Nanobody mutations against a LytTR family transcriptional regulator

The target is a LytTR family transcriptional regulator from Bacteroidota, possibly a single domain of it: MIHISRSLPLPRPELVIRLESDASYTNIYYKNQPRPVLMSRTLLHFQRGLPSFWRVSKSALVNPAYVVGIVREDKKYYVRMTDDTLVLIARRRQEETLAALKAISQSD

The starting binder is a nanobody (VHH): QVQLVESGGGLVQPGRSLRLSCAASGYDFIFWLMAWYRQAPGKQRELVASITKLGVTDYADSVKGRFTISRDNGKNTVYLQMNSLKPEDTAVYYCNVGRGEYWGQGTQVTVSS

Structure prediction before any mutation:
């Protein structure tokens, strides 16, 4: 690692709505930006640097601070984000994602 | 069944303040967003401000710096503090949860000399 940058190319988490894998790249969706920023890092790289974010599927990492709610449709569960995107929750991640939502909802 | 009860509207002079409240009931906590919308006569309903369960806010450009949205998660209540009111803020104000289809009756805000 060269000293030129003290930080990994991690986004400021408070500005990020969600991340979506695109092959070996990642699209980062920012608050109030119409287009994502493409980064030459895997989704796993960002997950490791963004511990408060929820990995809801192989292809998606969401910021719970920008969740509108959970939508159930045709026996599938989605996280609705503030940019109106419905992000599918993979079946094997449904239990943990819903538990995380419930824990935050009850911590008031 | 979701019930939304808005309150706090009134007639005020330009430059004055009002605080709106909205109590939500009959609602499961799987929807986190609470929001204020407004509709002036002859205009479409527009988003004024929104706030997520974890406190992330968003504002229409026309109200930034003047309006503040807040929430009390223990009471399922959202507030809108409206400072420096202008005649163009005149509208019926509605609260909404989860960007759902349920709307209350709204509360009238009139800003006039």
């Amino acid at each position: 690692m060269i000293h030129i940058s003290r930080s990994l190319p991690l986004p400021r988490p408070e500005l990020v709505i969600r991340l979506e894998s695109d092959a070996s790249y990642t699209n980062i969706y920012y608050k109030n930006q119409p287009r994502p920023v493409l980064m030459s890092r895997t989704l796993l790289h960002f997950q490791r640097g963004l511990p408060s974010f929820w990995r809801v599927s192989k292809s998606a990492l969401v910021n719970p601070a920008y969740v509108v709610g959970i939508v159930r449709e045709d026996k599938k569960y989605y996280v609705r984000m503030t940019d109106d995107t419905l992000v599918l929750i993979a079946r094997r991640r449904q239990e943990e994602t819903l538990a995380a939502l419930k824990a935050i909802s009850q911590s008031d | 069944q979701v019930q939304l009860v808005e309150s706090g509207g009134g007639l005020v002079q330009p430059g004055r303040s009002l605080r709106l409240s909205c109590a939500a009931s009959g609602y499961d906590f799987i929807f986190w967003l609470m929001a204020w919308y407004r509709q002036a006569p002859g205009k479409q309903r527009e988003l004024v401000a929104s706030i997520t369960k974890l406190g992330v806010t968003d504002y229409a450009d026309s109200v930034k710096g003047r309006f503040t949205i807040s929430r009390d998660n223990g009471k399922n209540t959202v507030y809108l503090q409206m400072n420096s009111l202008k005649p163009e803020d005149t509208a019926v104000y509605y609260c909404n949860v989860g960007r759902g289809e349920y709307w209350g009756q709204g509360t009238q805000v009139t800003v006039s000399s």

Numbering is sequential along each chain and follows no antibody scheme. The site on the target comprises a loop at P64 to V67, strand residues around V68 and R80, and a helix bearing L101, I104 and S105. The binder's CDR1 lies against V68 and the helix, CDR2 covers the loop and the helix end, and CDR3 reaches from V68 to D84.

Structures and outcomes here are all computed, with each effect judged from a predicted interface and nothing measured in the lab. Each trial mutates the incumbent, the best design so far. Mutated residues are always the binder's, and the residues they touch are the target's.

Trial 1 is L54I in CDR2, where the leucine rests against P64, A65 and I104. The variant ranks worse and is dropped. It has no reliable pose, but since the two side chains are isomers, shape probably matters here beyond hydrophobicity.

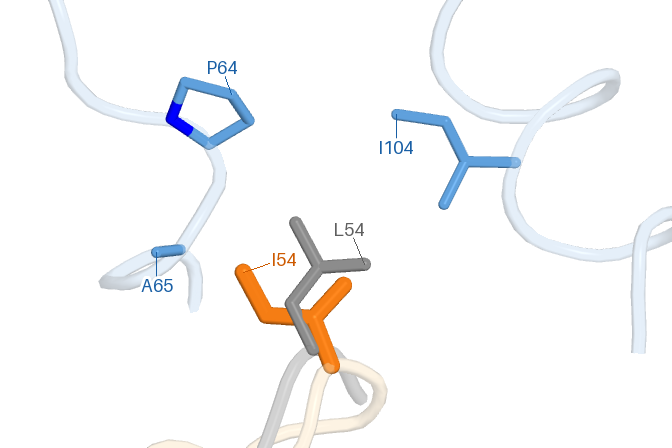
L54I overlaid on the earlier pose near target P64, A65 and I104, with the old side chain gray, the new one orange and target residues blue. Each close-up shows one of several predicted models, with close polar atoms joined by dashes; the text follows the consensus of the predictions, so the two can differ.

Trial 2 is F29Y+R99Y. F29 in CDR1 grazes S105, while R99 in CDR3 contacts V68 and T82, hydrogen-bonds to the T82 backbone and forms a salt bridge with D84. The pair is predicted to bind more tightly and becomes the incumbent. Y29 lightly touches L101 and S105, and Y99 lies against V68 and R80 with a hydrogen bond to D84. A neutral ring may suit the neighborhood of R80 better than another positive charge, though neither mutation can be credited separately.

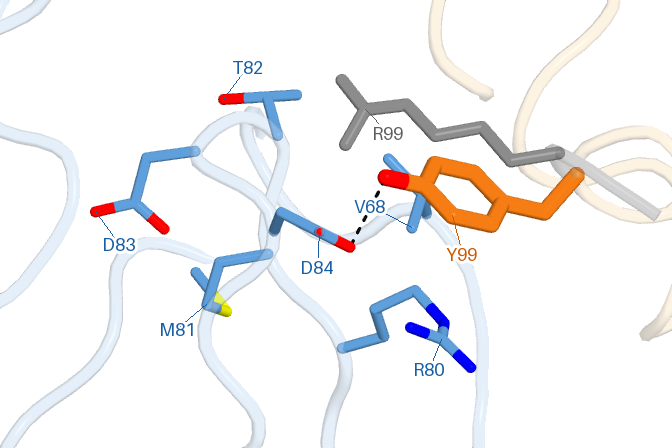
R99Y with target V68 and R80 through D84.

Trial 3, V56F, changes a CDR2 valine that sits against A65 and Y66. Computed binding goes down sharply, and the valine stays. The variant cannot be placed with confidence; a phenyl ring may be too bulky this close to the target loop.

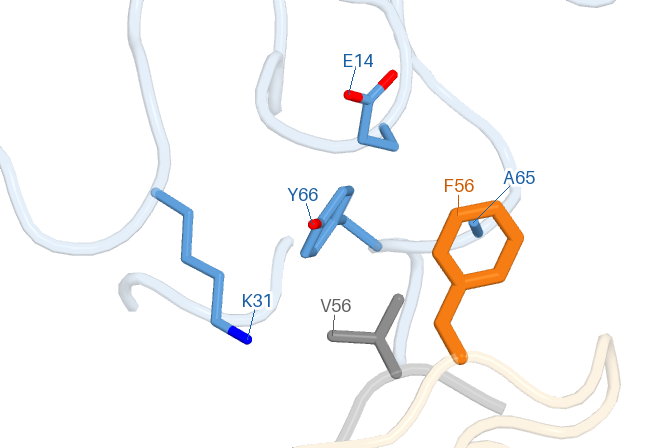
V56F with target E14, K31, A65 and Y66.

Trial 4 is T52I+L54D, both in CDR2. T52 hydrogen-bonds to the A65 backbone, and L54 covers P64, A65 and I104. The variant scores far below the incumbent and is discarded, with no dependable pose. Isoleucine lacks the threonine hydroxyl and aspartate brings charge to a nonpolar patch, so either could be responsible.

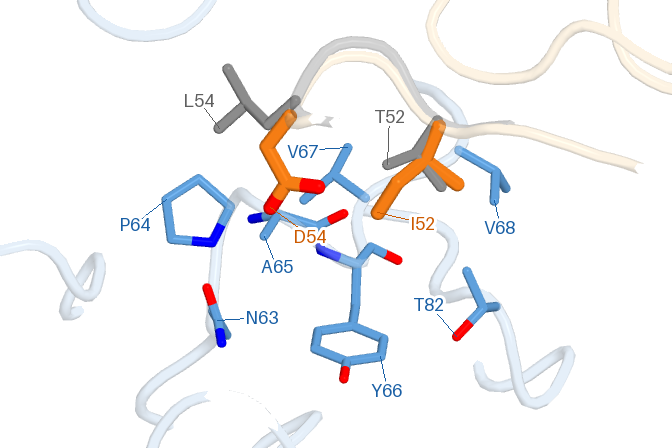
T52I+L54D overlaid on the earlier pose, with target N63 through V68 and T82.

Trial 5 is L33H in CDR1, where the leucine touches V68. The result is expected to be a much stronger binder, and H33 is carried forward. The histidine also touches just V68, so the contacts do not explain the gain. Its flat, polar ring may suit a partly exposed position.

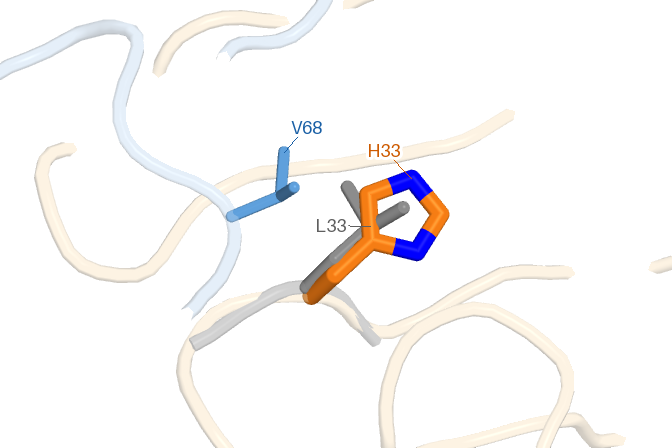
L33H beside target V68.

Trial 6, V56I, adds one carbon to the side chain facing A65 and Y66. It ranks far worse and is not kept. No trustworthy pose emerges, but together with V56F the result suggests little room for anything larger than valine.

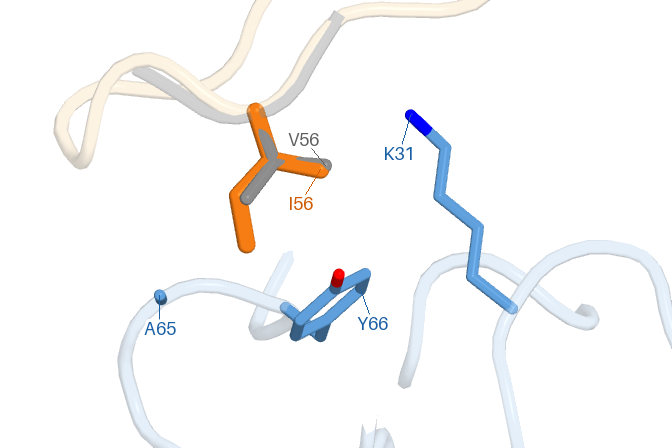
V56I overlaid on the earlier pose, with target K31, A65 and Y66.

Trial 7, L54Y, replaces the leucine over P64, A65 and I104. The variant is predicted to bind much more weakly, so the leucine remains. Tyrosine reaches the same residues, but the binder loses the hydrogen bonds from its W32 to S105 and its K53 to the S107 backbone, along with its N73 contact with D108. The larger ring plausibly pushes the binder away from the target's C-terminal end.

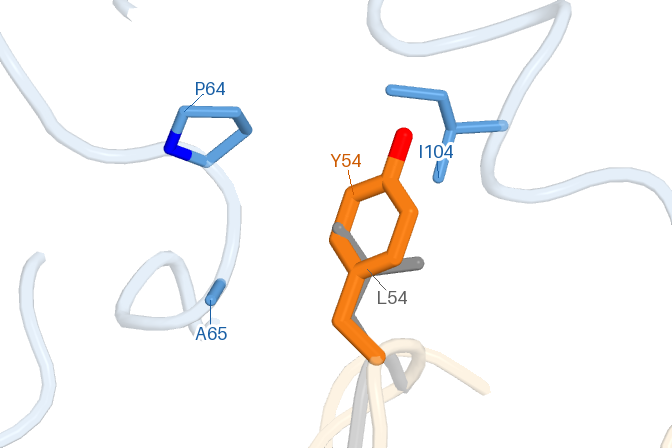
L54Y with target P64, A65 and I104.

Trial 8 is W32S in CDR1. The tryptophan lies across V67, V68, L101 and I104 and hydrogen-bonds to S105. Computed binding falls steeply, and the incumbent stands. The pose is uncertain, but serine is probably too small and polar to cover this hydrophobic surface between strand and helix.

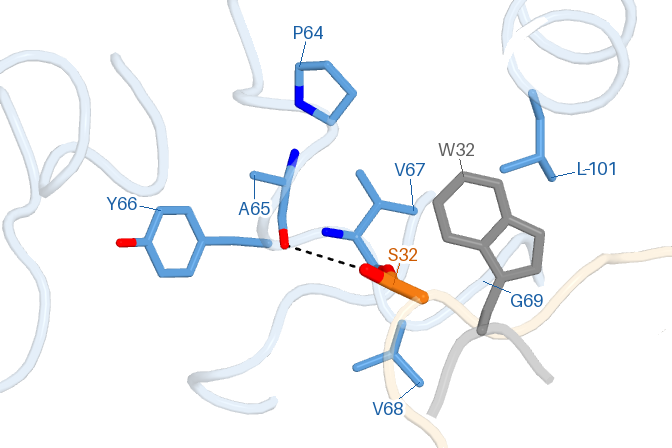
W32S with target P64 through G69 and L101.

Trial 9, H33V, alters the residue resting on V68. It scores far below the incumbent and is set aside without a reliable pose. Both valine and leucine trail histidine, which suggests that an aliphatic side chain is a poor match here despite the nonpolar partner.

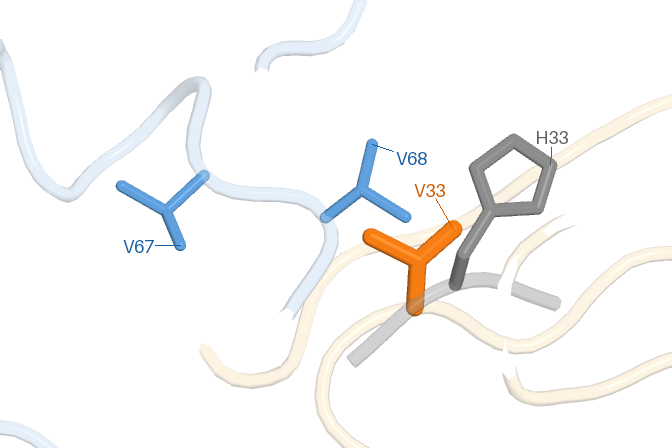
H33V with target V67 and V68.

Trial 10, W32F, puts a smaller aromatic in place of the tryptophan spanning V67, V68, L101 and I104. It is expected to be a much weaker binder and is dropped. Its placement is unresolved, but aromatic character alone appears insufficient here.

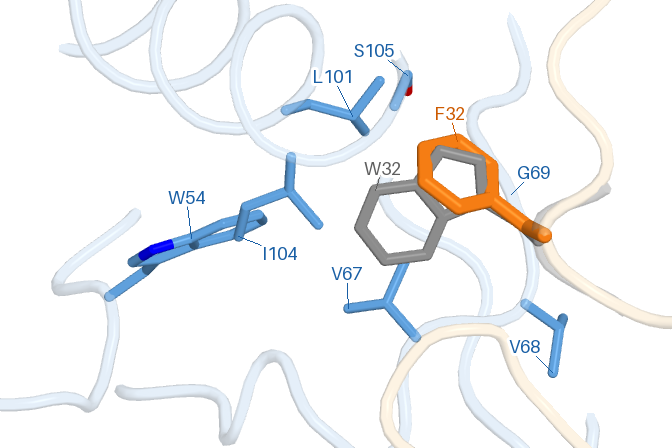
W32F overlaid on the earlier pose, with target residues including V67, V68, L101, I104 and S105.

Trial 11 is D28E+Y99L. D28 in CDR1 brushes S105 and Q106, while Y99 contacts V68 and R80 and hydrogen-bonds to D84. The pair ranks far worse, and neither mutation is kept. E28 only skims K102, S105 and Q106, and L99 retains V68 and R80 but has no bond to D84. That missing bond is a plausible cause, although D28E may contribute.

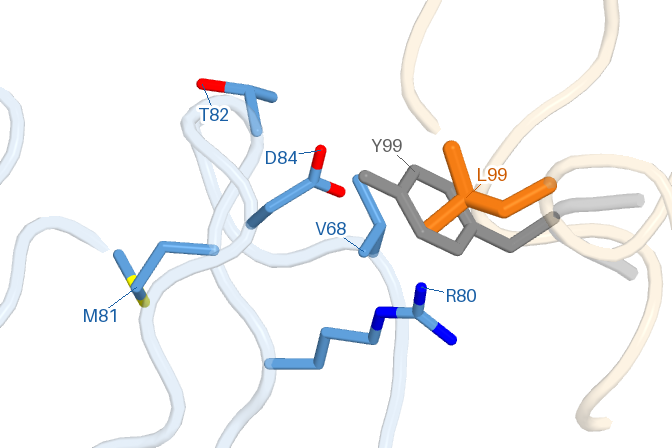
Y99L with target V68, R80, M81, T82 and D84.

Trial 12 is L54Y+Y99A, changing the leucine on P64, A65 and I104 and the tyrosine on V68, R80 and D84. Computed binding goes down by a wide margin, and the variant is discarded. There is no dependable pose. L54Y is already very costly alone, so the effect of trimming Y99 cannot be separated.

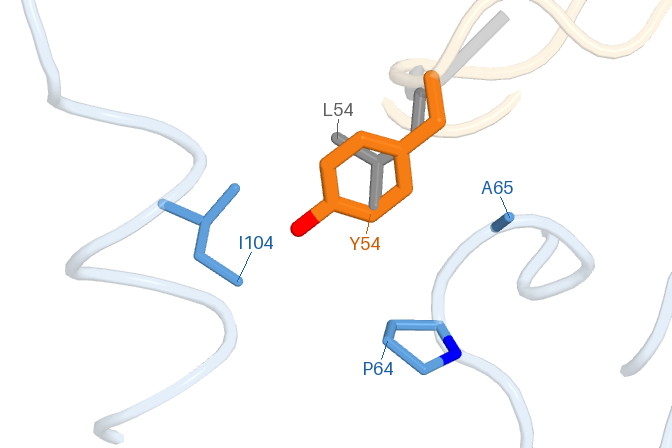
The L54Y mutation of this pair, with target P64, A65 and I104.

Trial 13, H33L+Y99R, restores two starting residues. H33 touches V68, and Y99 touches V68, R80 and D84. The variant is predicted to bind far more weakly, so H33 and Y99 stay. L33 still meets V68, and R99 contacts V68 and R80 and regains the D84 salt bridge, but puts its positive charge near R80. The binder also loses its K53 bond to the S107 backbone and its N73 contact with D108. Trial 5 suggests that removing the histidine is costly, and charge repulsion may add to that.

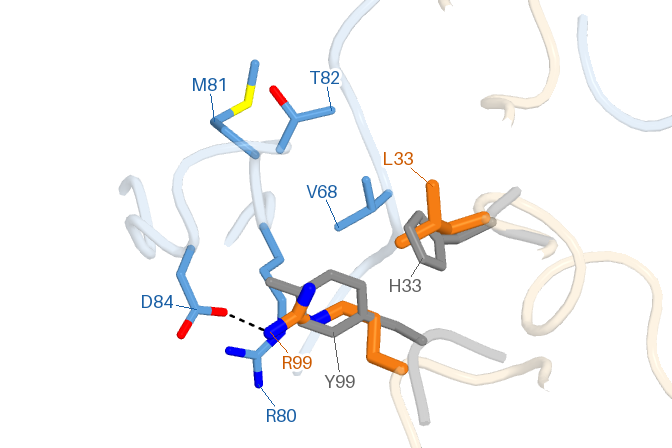
H33L+Y99R with target V68, R80, M81, T82 and D84.

Trial 14, W32M, substitutes a flexible chain for the ring that covers V67, V68, L101 and I104 and bonds to S105. It scores far below the incumbent and is not retained. With no credible pose, one can only infer that being hydrophobic is not enough at this position.

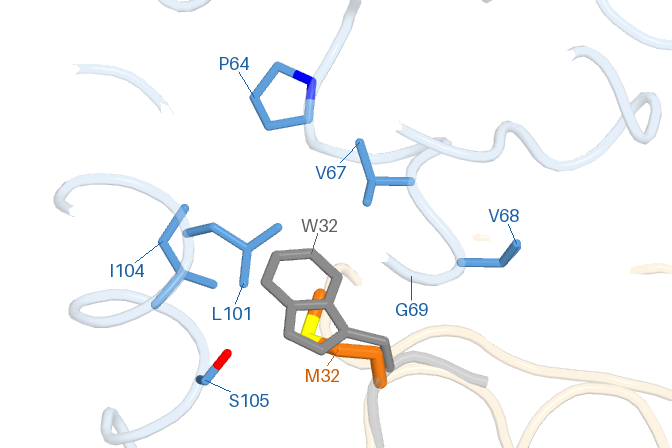
W32M overlaid on the earlier pose, with target residues including V67, V68, L101, I104 and S105.

Trial 15, W32L, substitutes a branched chain for the same tryptophan between strand and helix. Computed binding goes up, and this becomes the incumbent. L32 contacts V68, G69, L101, I104 and S105. Binder D28 now touches and hydrogen-bonds to Q106, and binder Y29 gains I70, while binder L54 loses I104. Leucine's compact fork may let CDR1 settle closer while still filling the hydrophobic surface, a fit that serine, phenylalanine and methionine apparently miss.

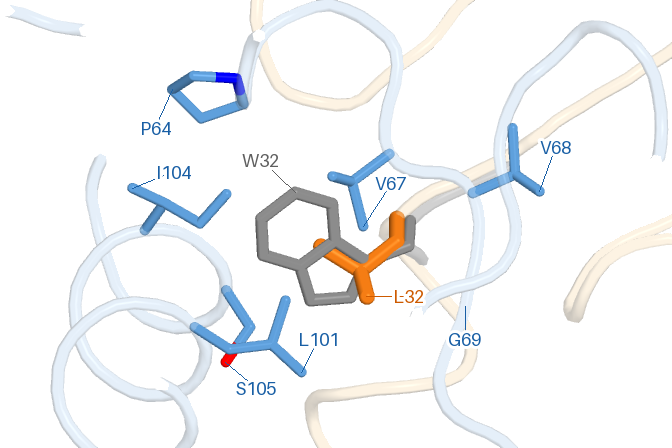
W32L with target P64, V67, V68, G69, L101, I104 and S105.

Trial 16 is T52I alone, at the threonine that hydrogen-bonds to the A65 backbone. It ranks far worse, and the threonine stays. No reliable pose is found. Both side chains are beta-branched, so the likely cause is the missing hydroxyl, the extra bulk or both.

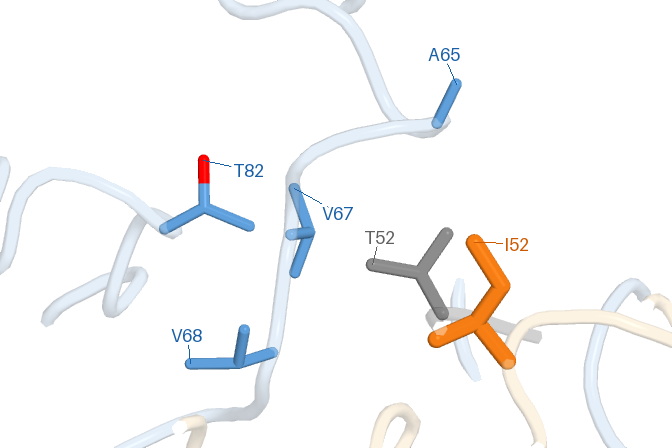
T52I with target A65, V67, V68 and T82.

Trial 17 is K53F in CDR2. The lysine lies along I104 and S105 and hydrogen-bonds to the backbone of S105 and S107. The variant is expected to be a far weaker binder and is dropped. Its pose is uncertain, but an amino group suits the free carbonyls at a helix end, and phenylalanine cannot donate such bonds.

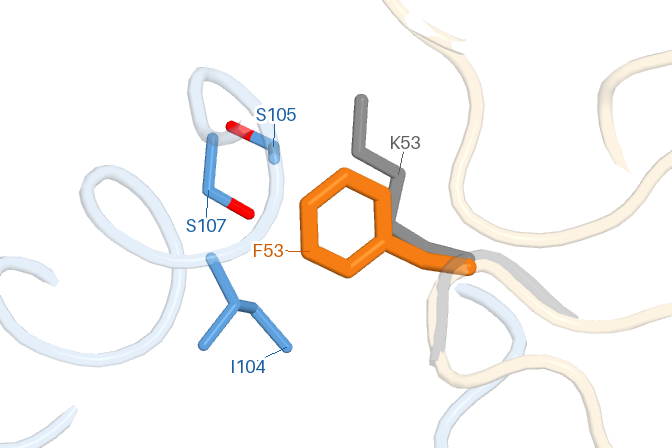
K53F overlaid on the earlier pose, with target I104, S105 and S107.

Trial 18 is T57D, at a CDR2 residue whose backbone hydrogen-bonds to K31. Computed binding is about unchanged, so the incumbent stands. D57 keeps that bond, and binder D58 gains one to target N32. The position is probably tolerant because its contact runs through the main chain.

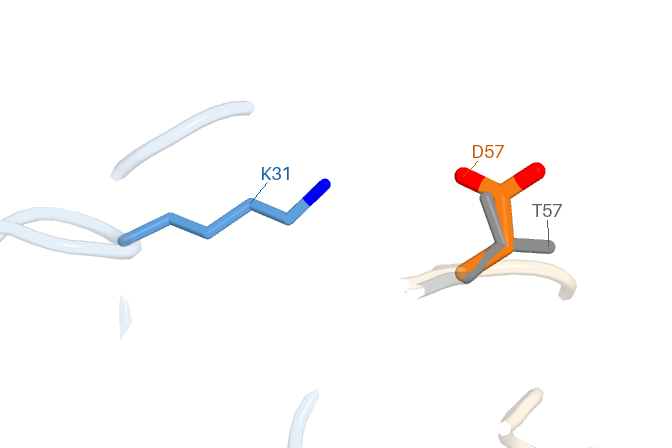
T57D beside target K31.

The best design carries F29Y+W32L+L33H+R99Y. It has a confidently modelled interface and is predicted to bind far more tightly than the start: QVQLVESGGGLVQPGRSLRLSCAASGYDYIFLHMAWYRQAPGKQRELVASITKLGVTDYADSVKGRFTISRDNGKNTVYLQMNSLKPEDTAVYYCNVGYGEYWGQGTQVTVSS

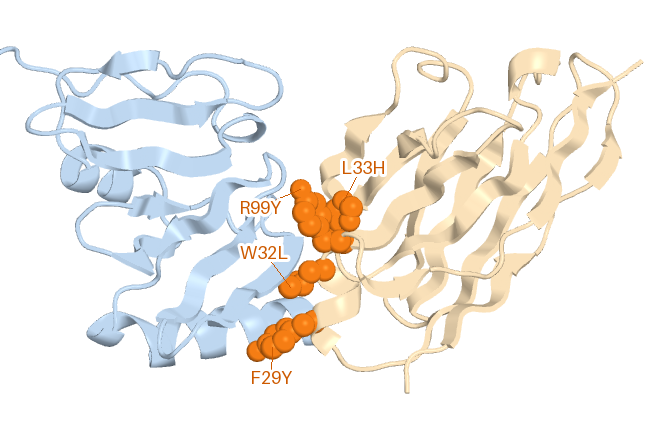
The final complex, with the target pale blue, the binder pale orange and side chains that differ from the start as orange spheres.

Against this target, the predictions favor closely fitted nonpolar contacts bordered by hydrogen bonds. In the binder's CDR1 they favor leucine at 32, between target V68 and the helix, and histidine at 33 against V68, with binder D28 and Y29 adding contacts along the helix. In CDR3, tyrosine at 99 lies on target V68 and R80 and bonds to D84, though it is only ever tested alongside other mutations.

In CDR2 they favor the starting residues: T52 and K53 for hydrogen bonds to the target backbone, and L54 and V56 for a snug fit on the target's P64 to Y66 loop. Position 57 accepts aspartate without benefit. They disfavor nonpolar replacements at 52 and 53, isoleucine or tyrosine at 54, larger side chains at 56, leucine or valine at 33, and serine, phenylalanine or methionine at 32.